# Notebook: a nanobody against a YciI family protein

The target is a YciI family protein from Nevskia, and the chain modelled here may be only one domain of it. The binder is a nanobody of 117 residues. Every structure and every verdict below is computed, not measured, so whether any of these designs really binds is unknown. Residues are numbered sequentially along each chain.

Target sequence: MKHFLVESTYLVPLATLETVRGAHRVYLQAGIDQGMVLCAGPQASGVGGVILVRGDSQETIEAFFASDPYVREGFARYRYVEFKPVLHAPLLADWTGAA

Starting design: QVQLVESGGGLVQSGDSLRLSCTASGRISSFLYIGWYRQAPGKRRELVADILIGGYLNYADSVKGRFTISRDNTKDTVYLQMNSLKPEDTAVYYCNAKTLRNLRQYWGKGTQVTVSS

Predicted complex (target, then binder):
Amino acid sequence: MKHFLVESTYLVPLATLETVRGAHRVYLQAGIDQGMVLCAGPQASGVGGVILVRGDSQETIEAFFASDPYVREGFARYRYVEFKPVLHAPLLADWTGAA
Amino acid sequence: QVQLVESGGGLVQSGDSLRLSCTASGRISSFLYIGWYRQAPGKRRELVADILIGGYLNYADSVKGRFTISRDNTKDTVYLQMNSLKPEDTAVYYCNAKTLRNLRQYWGKGTQVTVSS
Repeated sequence: MKHFLVESTYLVPLATLETVRGAHRVYLQAGIDQGMVLCAGPQASGVGGVILVRGDSQETIEAFFASDPYVREGFARYRYVEFKPVLHAPLLADWTGAA
Repeated sequence: QVQLVESGGGLVQSGDSLRLSCTASGRISSFLYIGWYRQAPGKRRELVADILIGGYLNYADSVKGRFTISRDNTKDTVYLQMNSLKPEDTAVYYCNAKTLRNLRQYWGKGTQVTVSS
């Protein structure tokens, strides 16, 4: 099990992004319900978003995000930063792969 | 491990309607997407329409306003209603899905749609 910070960068104006934002959030919720996505949200600067996600490999995570409405429409570019969650709050023990 | 079975293809005339069905061996409400691709002779396989998890619909520009995709989760079936058919819609239509569990794509064997003038 590998863990990633996924950073998105918006490539279109916010108004254009908003045309599929609801669908994007439902898509991410499916990832949350499956246990892949821990949390996600827009950056305070407004230039993109951040998603914490886990999976077997970066290729697996990329395959998941390939069908994200933001990616399918070309409205955002994603980059992937793998990390090892060596420190975590106790409530995140299961998600961080301690179990 | 998921099987997709298409039906409803055939030979029709320009301006006619046709309805394709694809029945899945798994619960389509938990798929990341399910829908239709088509391939005409000598052309690349292209997306026609699909339904993302949560119900978001996508259509190729060439079929917008003429084709409607829908699903029945109780029958694990997705439909493509094709209205105002044109000779350029002639192709083999393939059901395609990606599952959330393992992120694998699955394809049906395809159903031929032929539109004569």

The starting design sits on a mostly helical face of the target, with all three CDR loops in contact. In CDR1, L32 packs against target residues Y27 and F64, and Y33 against S67. In CDR2, D50 forms a salt bridge with R72, L52 rests on P69, I53 on Y27 and A30, and Y56 on V20 and A23. In CDR3, K98 hydrogen-bonds to the backbone of A63, L100 packs on A30 and Q34, and L103 on F64. The site is therefore largely greasy, with charge at R72 and E73 along one side. This is the first working design.

## CDR1 and CDR2 across the target's helices

Modeling suggests that, upon Y33N in CDR1 and G54Y in CDR2, the binder loses much of its predicted affinity for the target. In the working design, Y33 packs on S67 while G54 only grazes V26. The variant has no reliably modelled placement, so its new contacts cannot be read. A bulky ring in place of glycine may be hard to fit, but the two mutations are not separated. The working design stays.

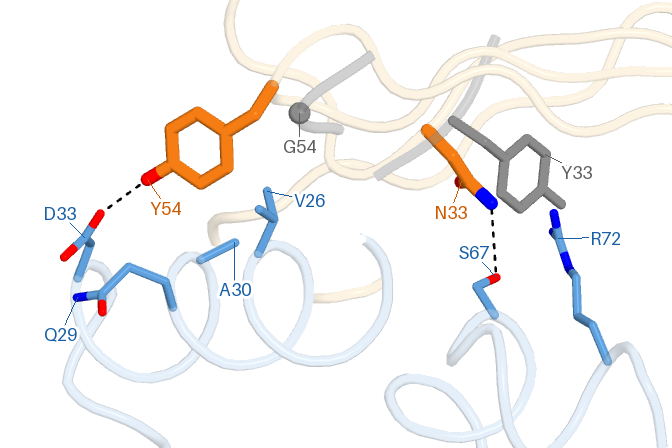
Close-up of Y33N and G54Y, with the old side chains gray, the new ones orange, and target residues V26, Q29, A30, D33, S67 and R72 blue. Only one of the repeated predictions is pictured each time, with dashes for its possible hydrogen bonds; a bond that most other predictions lack is treated as absent in the text.

Entry type: variant. Change: I53F and Y56W, both in CDR2. Verdict: predicted to be strongly destabilizing for binding. Before the change, I53 packs on Y27 and A30, and Y56 on V20 and A23. Afterwards the model settles on no dependable pose. Both new side chains are larger than the old, so crowding is a plausible cause, though the pair does not show which one matters. The working design is unchanged.

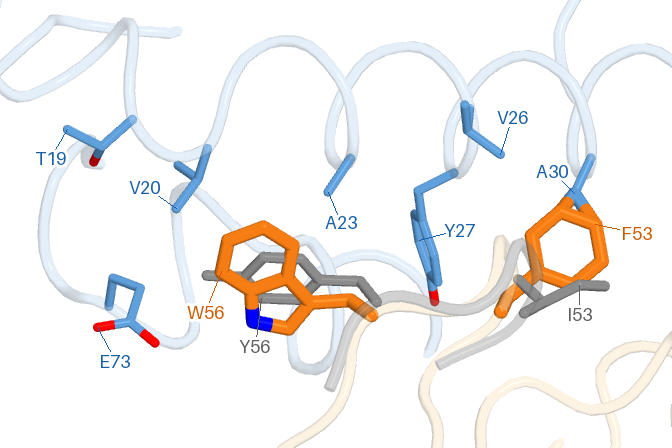
Close-up of I53F and Y56W, with target residues T19, V20, A23, V26, Y27, A30 and E73.

Once Y33A in CDR1 and N58Y in CDR2 are made, the binder is predicted to grip the target more tightly than the working design does. A33 gives up the packing on S67 and makes no lasting contact of its own. Y58 now packs on R72 and E73, which N58 hardly reached. Nearby, L47 gains packing on R72 and L52 on S67, while K98 comes close to R72, a pairing of like charges. The broad tyrosine surface probably outweighs what is lost at 33, although the mutations were made together. This variant becomes the working design.

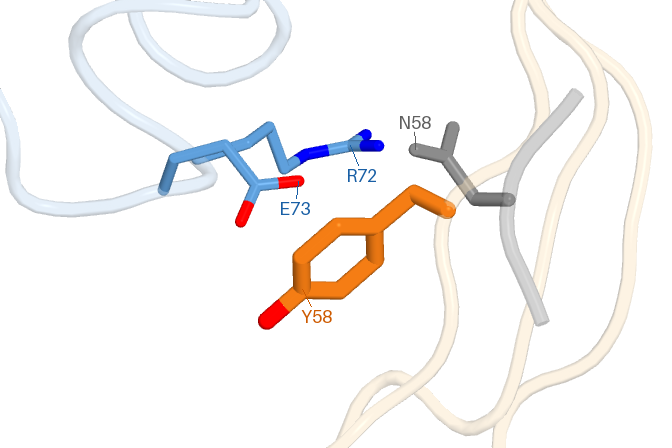
Close-up of N58Y, with target residues R72 and E73.

## CDR3 beside M36 and F64

The entry for L103K, in CDR3, lists its predicted effect on binding as null. In the current working design, L103 packs on M36, T60 and F64. K103 gives up that packing and only skims D56 and T60, and L100 loses its hold on A30. These losses alone would suggest a weaker predicted binder, so the contacts do not explain the result. Lysine's charge near acidic D56 may compensate in part. The working design is kept.

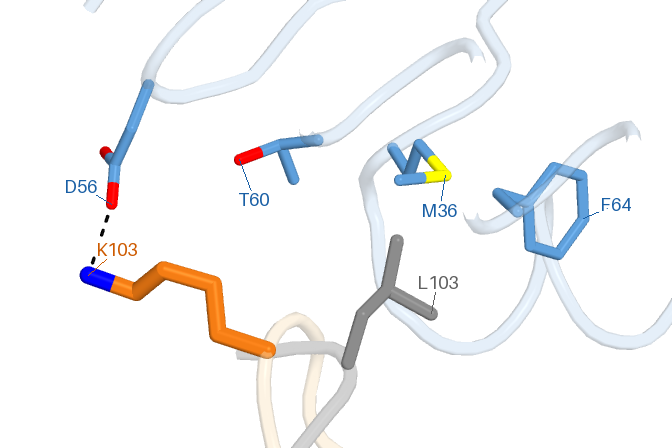
Close-up of L103K, with target residues M36, D56, T60 and F64.

In simulations of the complex with the target, the variant carrying I53L in CDR2 and N102T in CDR3 is predicted to bind less favorably than the working design. L53 still packs on A30, as I53 does, and position 102 has no lasting contact before or after. The visible change is elsewhere: L100 no longer packs on A30. Leucine and isoleucine are equally greasy but differently shaped, which may be enough to disturb this patch. The working design stays.

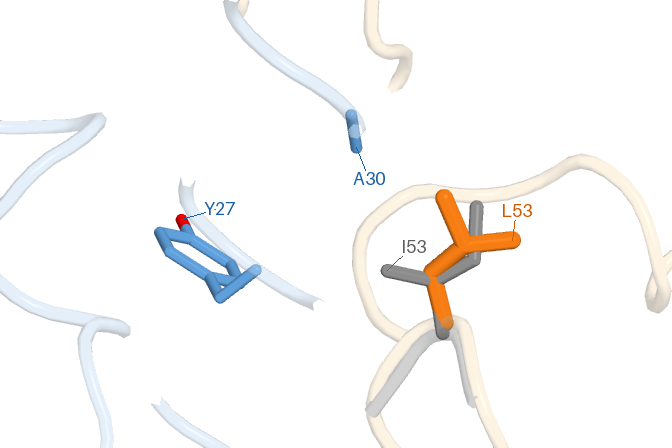
Close-up of I53L, with target residues Y27 and A30.

Modeling suggests that, upon L103V in CDR3, the binder gains predicted affinity for the target. V103 keeps the packing on M36, T60 and F64 and adds A63. K98 now hydrogen-bonds to the backbone of A63 and to S67. The single mutation isolates the effect: a smaller side chain that is still greasy appears to suit this spot better than leucine. The variant becomes the working design.

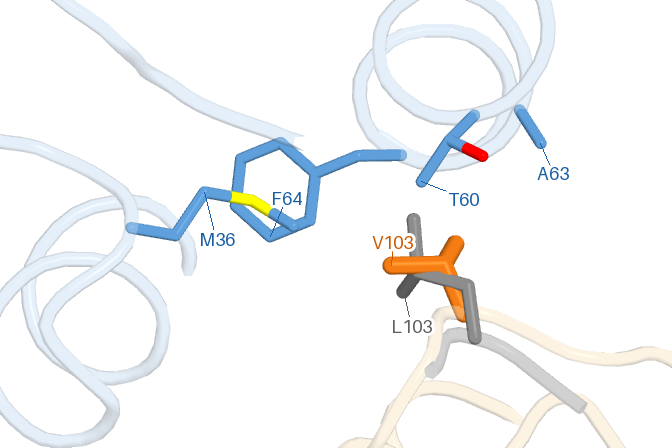
Close-up of L103V, with target residues M36, T60, A63 and F64.

## The CDR2 ridge over Y27 and P69

Entry type: variant. Change: L52F in CDR2 and R101N in CDR3. Verdict: predicted to be strongly destabilizing for binding. L52 packs on S67 and P69 in the working design, while R101 merely brushes Q34. The variant gives no trustworthy pose. The larger phenylalanine may not fit where leucine sat, but the loss of positive charge at 101 cannot be ruled out. The working design is retained.

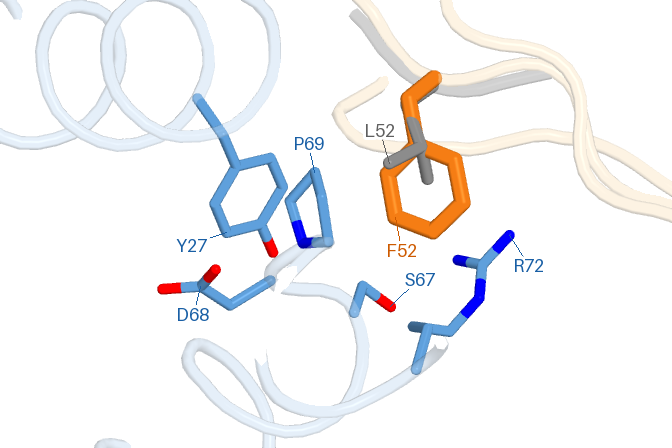
Close-up of L52F, with the variant laid onto the working design's pose and target residues Y27, S67, D68, P69 and R72.

Once I53M and Y56G are made in CDR2, the binder is predicted to grip the target far more loosely than the working design does. I53 has been packing on Y27 and A30. Y56 has been packing on V20, A23 and P69 and hydrogen-bonding to E73. No firm pose emerges for the variant. Glycine has no side chain to replace any of the tyrosine's contacts, which probably contributes, though I53M changed alongside it. The working design stays.

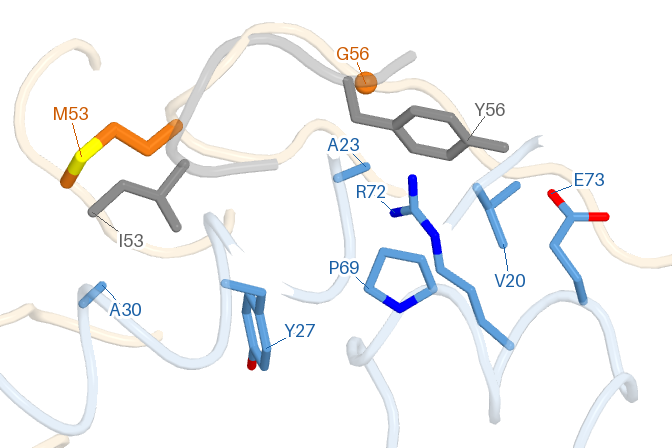
Close-up of I53M and Y56G, with target residues V20, A23, Y27, A30, P69, R72 and E73.

The entry for L52I in CDR2 and R101K in CDR3 lists its predicted effect on binding as favorable. L52 packs on S67 and P69; I52 packs on Y27, P69 and R72 instead. K101, like R101, just grazes Q34, and K98 adds packing on A63. The swap at 101 keeps the positive charge and the same slight contact, so the new reach of I52 is the likelier source of the gain, but the pair does not prove it. This variant becomes the working design.

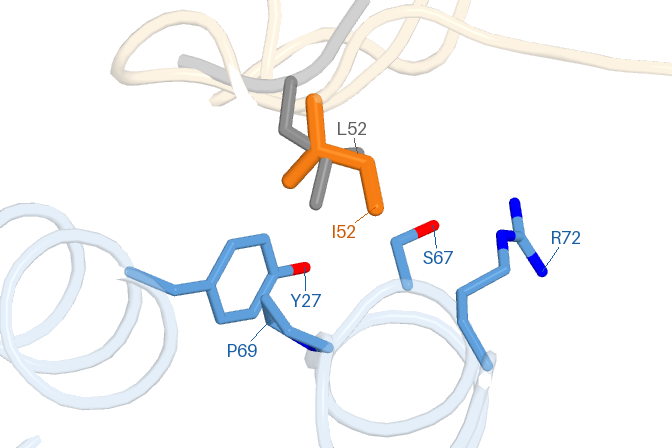
Close-up of L52I, with target residues Y27, S67, P69 and R72.

## D50, R72 and their neighbours

In simulations of the complex with the target, the D50G variant, changed in CDR2, is predicted to bind much less favorably than the working design. D50 holds a salt bridge with R72; G50 has no lasting contact. I52 also loses its packing on P69 and R72. With only one mutation made, the loss traces to position 50, most simply because R72 no longer has an acidic partner there. The working design is unchanged.

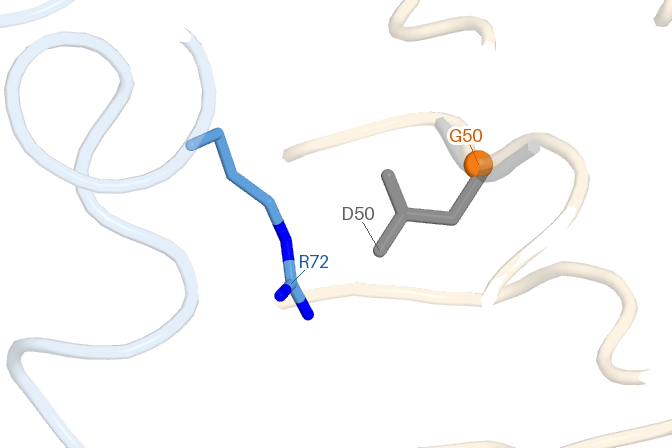
Close-up of D50G, with target residue R72.

Modeling suggests that, upon I52L in CDR2 and V103L in CDR3, the binder loses much of its predicted affinity for the target. L52 packs on S67 and P69, giving up Y27 and R72. L103 keeps M36, T60 and F64 but drops A63. I53 loses Y27, and K98 loses both its packing on A63 and its hydrogen bond to that residue's backbone. Leucine seems to match either spot less well than the side chain it replaces, though the shares cannot be divided. The working design stays.

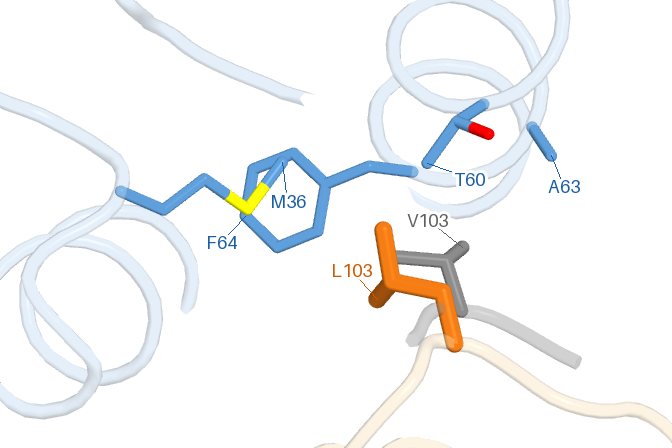
Close-up of V103L, with target residues M36, T60, A63 and F64.

Entry type: variant. Change: L32I in CDR1 and Y56N in CDR2. Verdict: predicted to be destabilizing for binding. I32 keeps Y27 and F64 and adds A30. Y56, which packs on V20, A23, P69 and E73 and hydrogen-bonds to E73, gives way to N56, which packs only on A23 and hydrogen-bonds to R72. D50 gains packing on R72, while K98 loses its bond to the A63 backbone and moves away from R72, and V103 loses A63. The small polar asparagine probably covers too little of the greasy surface, but L32I may also play a part. The working design is kept.

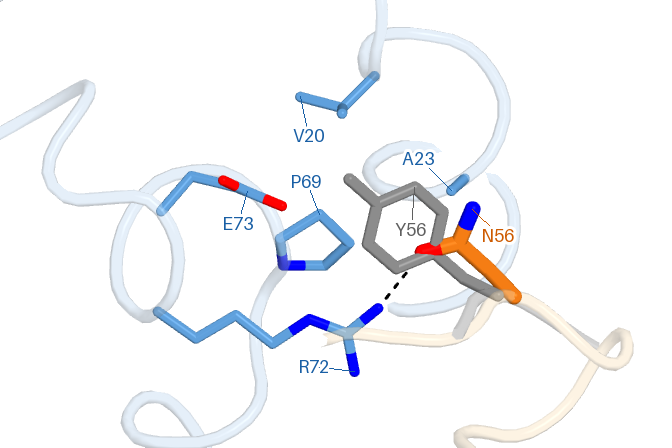
Close-up of Y56N, with target residues V20, A23, P69, R72 and E73.

Once I53S and Y58I are made in CDR2, the binder is predicted to grip the target far more loosely than the working design does. S53 retains Y27 but loses A30. I58 still packs on R72 and E73, as Y58 does. Y37 gains a hydrogen bond to R72, while I52 stops packing on it. A small polar serine in a greasy spot is a likely weakness, with the loss of the aromatic ring at 58 a possible second. The working design stays.

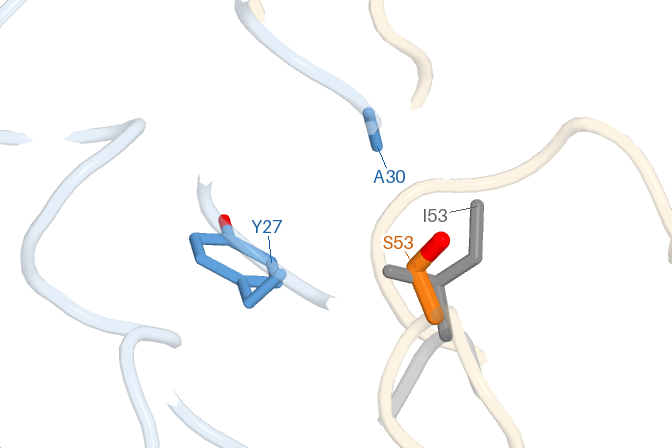
Close-up of I53S, with target residues Y27 and A30.

The entry for D50N and G54L, both in CDR2, lists its predicted effect on binding as strongly unfavorable. D50 is the salt-bridge partner of R72, and G54 barely meets V26. The variant has no pose firm enough to interpret. Asparagine is close to aspartate in size but carries no charge, so the missing salt bridge is a reasonable suspect; added bulk at 54 is another. The working design is unchanged.

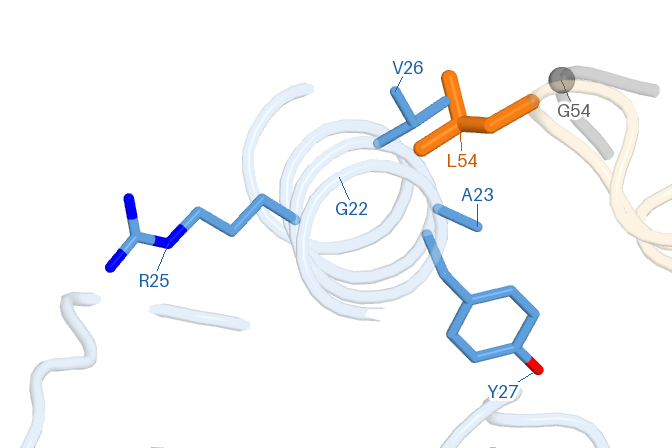
Close-up of G54L, with the variant laid onto the working design's pose and target residues G22, A23, R25, V26 and Y27.

## The CDR2 edge at R72 and E73, and back to CDR3

In simulations of the complex with the target, the variant with A33H in CDR1 and Y56F in CDR2 is predicted to bind about as favorably as the working design. H33 hydrogen-bonds to S67 and R72, which A33 only skirts. F56 keeps all the packing on V20, A23, P69 and E73 but loses the hydrogen bond to E73, and K98 is no longer close to R72. The new polar contacts may balance the lost one. The working design stays.

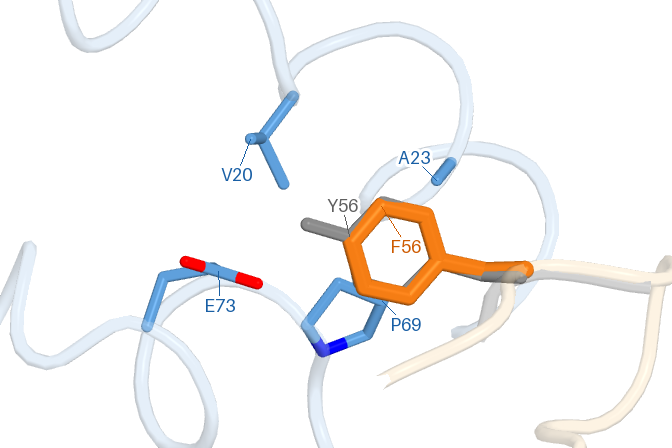
Close-up of Y56F, with target residues V20, A23, P69 and E73.

Modeling suggests that, upon Y56Q and Y58H in CDR2, the binder loses predicted affinity for the target. Q56 packs on A23 and P69 and hydrogen-bonds to R72 through both its backbone and its side chain, but it no longer packs on V20 or E73. H58 keeps R72 and trades packing on E73 for a hydrogen bond. L47 loses R72, and K98 moves away from it. The extra hydrogen bonds seem not to repay the lost tyrosine surface, whichever position matters more. The working design is retained.

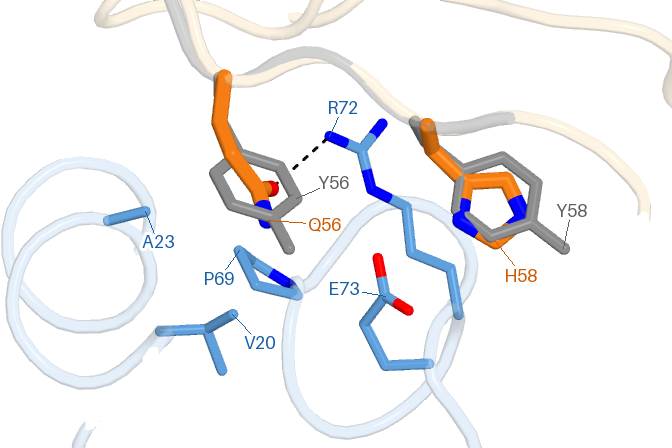
Close-up of Y56Q and Y58H, with target residues V20, A23, P69, R72 and E73.

Entry type: variant. Change: D50Q and I52N, both in CDR2. Verdict: predicted to be strongly destabilizing for binding. D50 has been bridging to R72, and I52 packing on Y27, P69 and R72. The model finds no convincing pose for the variant. One mutation removes a charge and the other puts a polar group in a greasy contact; either could be harmful, and the pair does not separate them. The working design stays.

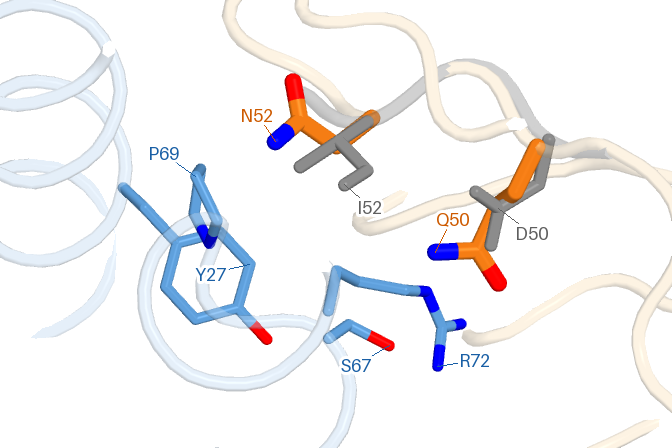
Close-up of D50Q and I52N, with the variant laid onto the working design's pose and target residues Y27, S67, P69 and R72.

Once Y58S in CDR2 and V103L in CDR3 are made, the binder is predicted to grip the target more loosely than the working design does. S58 scarcely touches R72 and loses E73. L103 drops A63, I52 loses P69, and K98 loses its packing on A63 and its hydrogen bond to the backbone there. Serine is too small to replace the tyrosine's surface, which probably accounts for part of the loss, with V103L a likely contributor. The working design is unchanged.

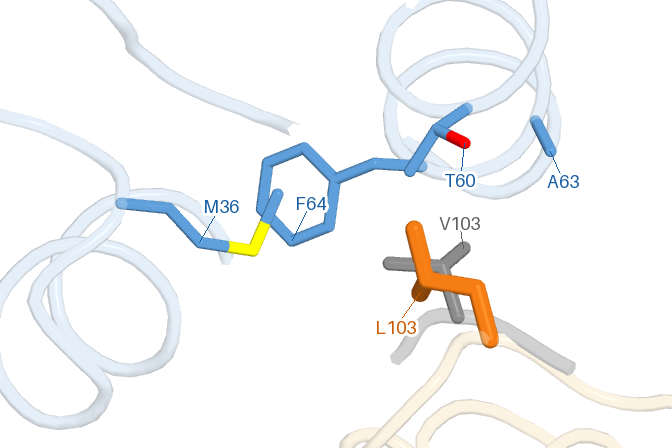
Close-up of V103L, with target residues M36, T60, A63 and F64.

The entry for V103I, in CDR3, lists its predicted effect on binding as null. I103 packs on the same four residues as V103: M36, T60, A63 and F64. The only recorded loss is K98's packing on A63. Both side chains are greasy and branched, which fits the similar prediction. The working design stays.

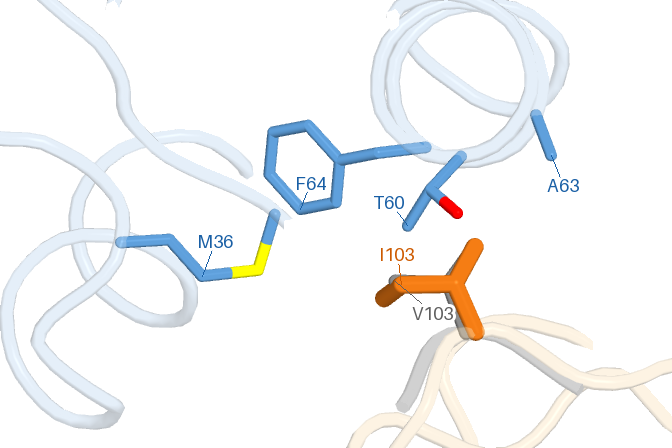
Close-up of V103I, with target residues M36, T60, A63 and F64.

The working design at this point is the best overall.

Final design: QVQLVESGGGLVQSGDSLRLSCTASGRISSFLAIGWYRQAPGKRRELVADIIIGGYLYYADSVKGRFTISRDNTKDTVYLQMNSLKPEDTAVYYCNAKTLKNVRQYWGKGTQVTVSS

It differs from the starting design by Y33A, L52I, N58Y, R101K and L103V. It is predicted to bind far better than the start, and its interface is modelled with confidence.

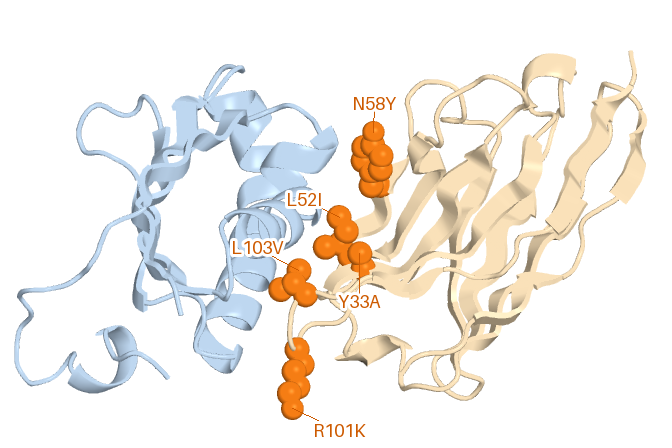
The whole final complex, with the target pale blue, the binder pale orange, and the side chains that differ from the start shown as orange spheres.

## What this target wants from a binder

The predictions favor an acidic residue at binder position 50, facing the target's R72. D50G isolates that need, and the uncharged N50 and Q50 both appear in variants predicted to be much weaker, though each with a partner mutation.

Around that charge, the target favors well-fitted greasy contacts. Isoleucine looks best at 52, over Y27, P69 and R72, where leucine, phenylalanine and asparagine all fare worse in pairs. Isoleucine also holds 53, against Y27 and A30; every replacement there came in a losing pair, so its exact share stays open. At 103, beside M36, T60, A63 and F64, valine is predicted to beat leucine in a clean comparison, and isoleucine matches valine.

Aromatic side chains suit 56 and 58. At 56, phenylalanine is tolerated alongside A33H, which suggests that the ring's packing matters more than the hydrogen bond to E73. Tryptophan, glycine, asparagine and glutamine all sit in losing pairs. At 58, tyrosine covers R72 and E73, and isoleucine, histidine and serine appear only in variants predicted to be weaker.

Position 33 can be small: alanine serves well, and histidine is tolerated with Y56F. Glycine at 54 is best left alone, since both bulky replacements belong to failed pairs. K98 and L100 contribute contacts in the final model but were never mutated, so their importance is inferred only from the pose.

Above all, the predictions advise against removing the charge at 50, placing small polar groups in the greasy patch, or assuming that a larger side chain will grip better.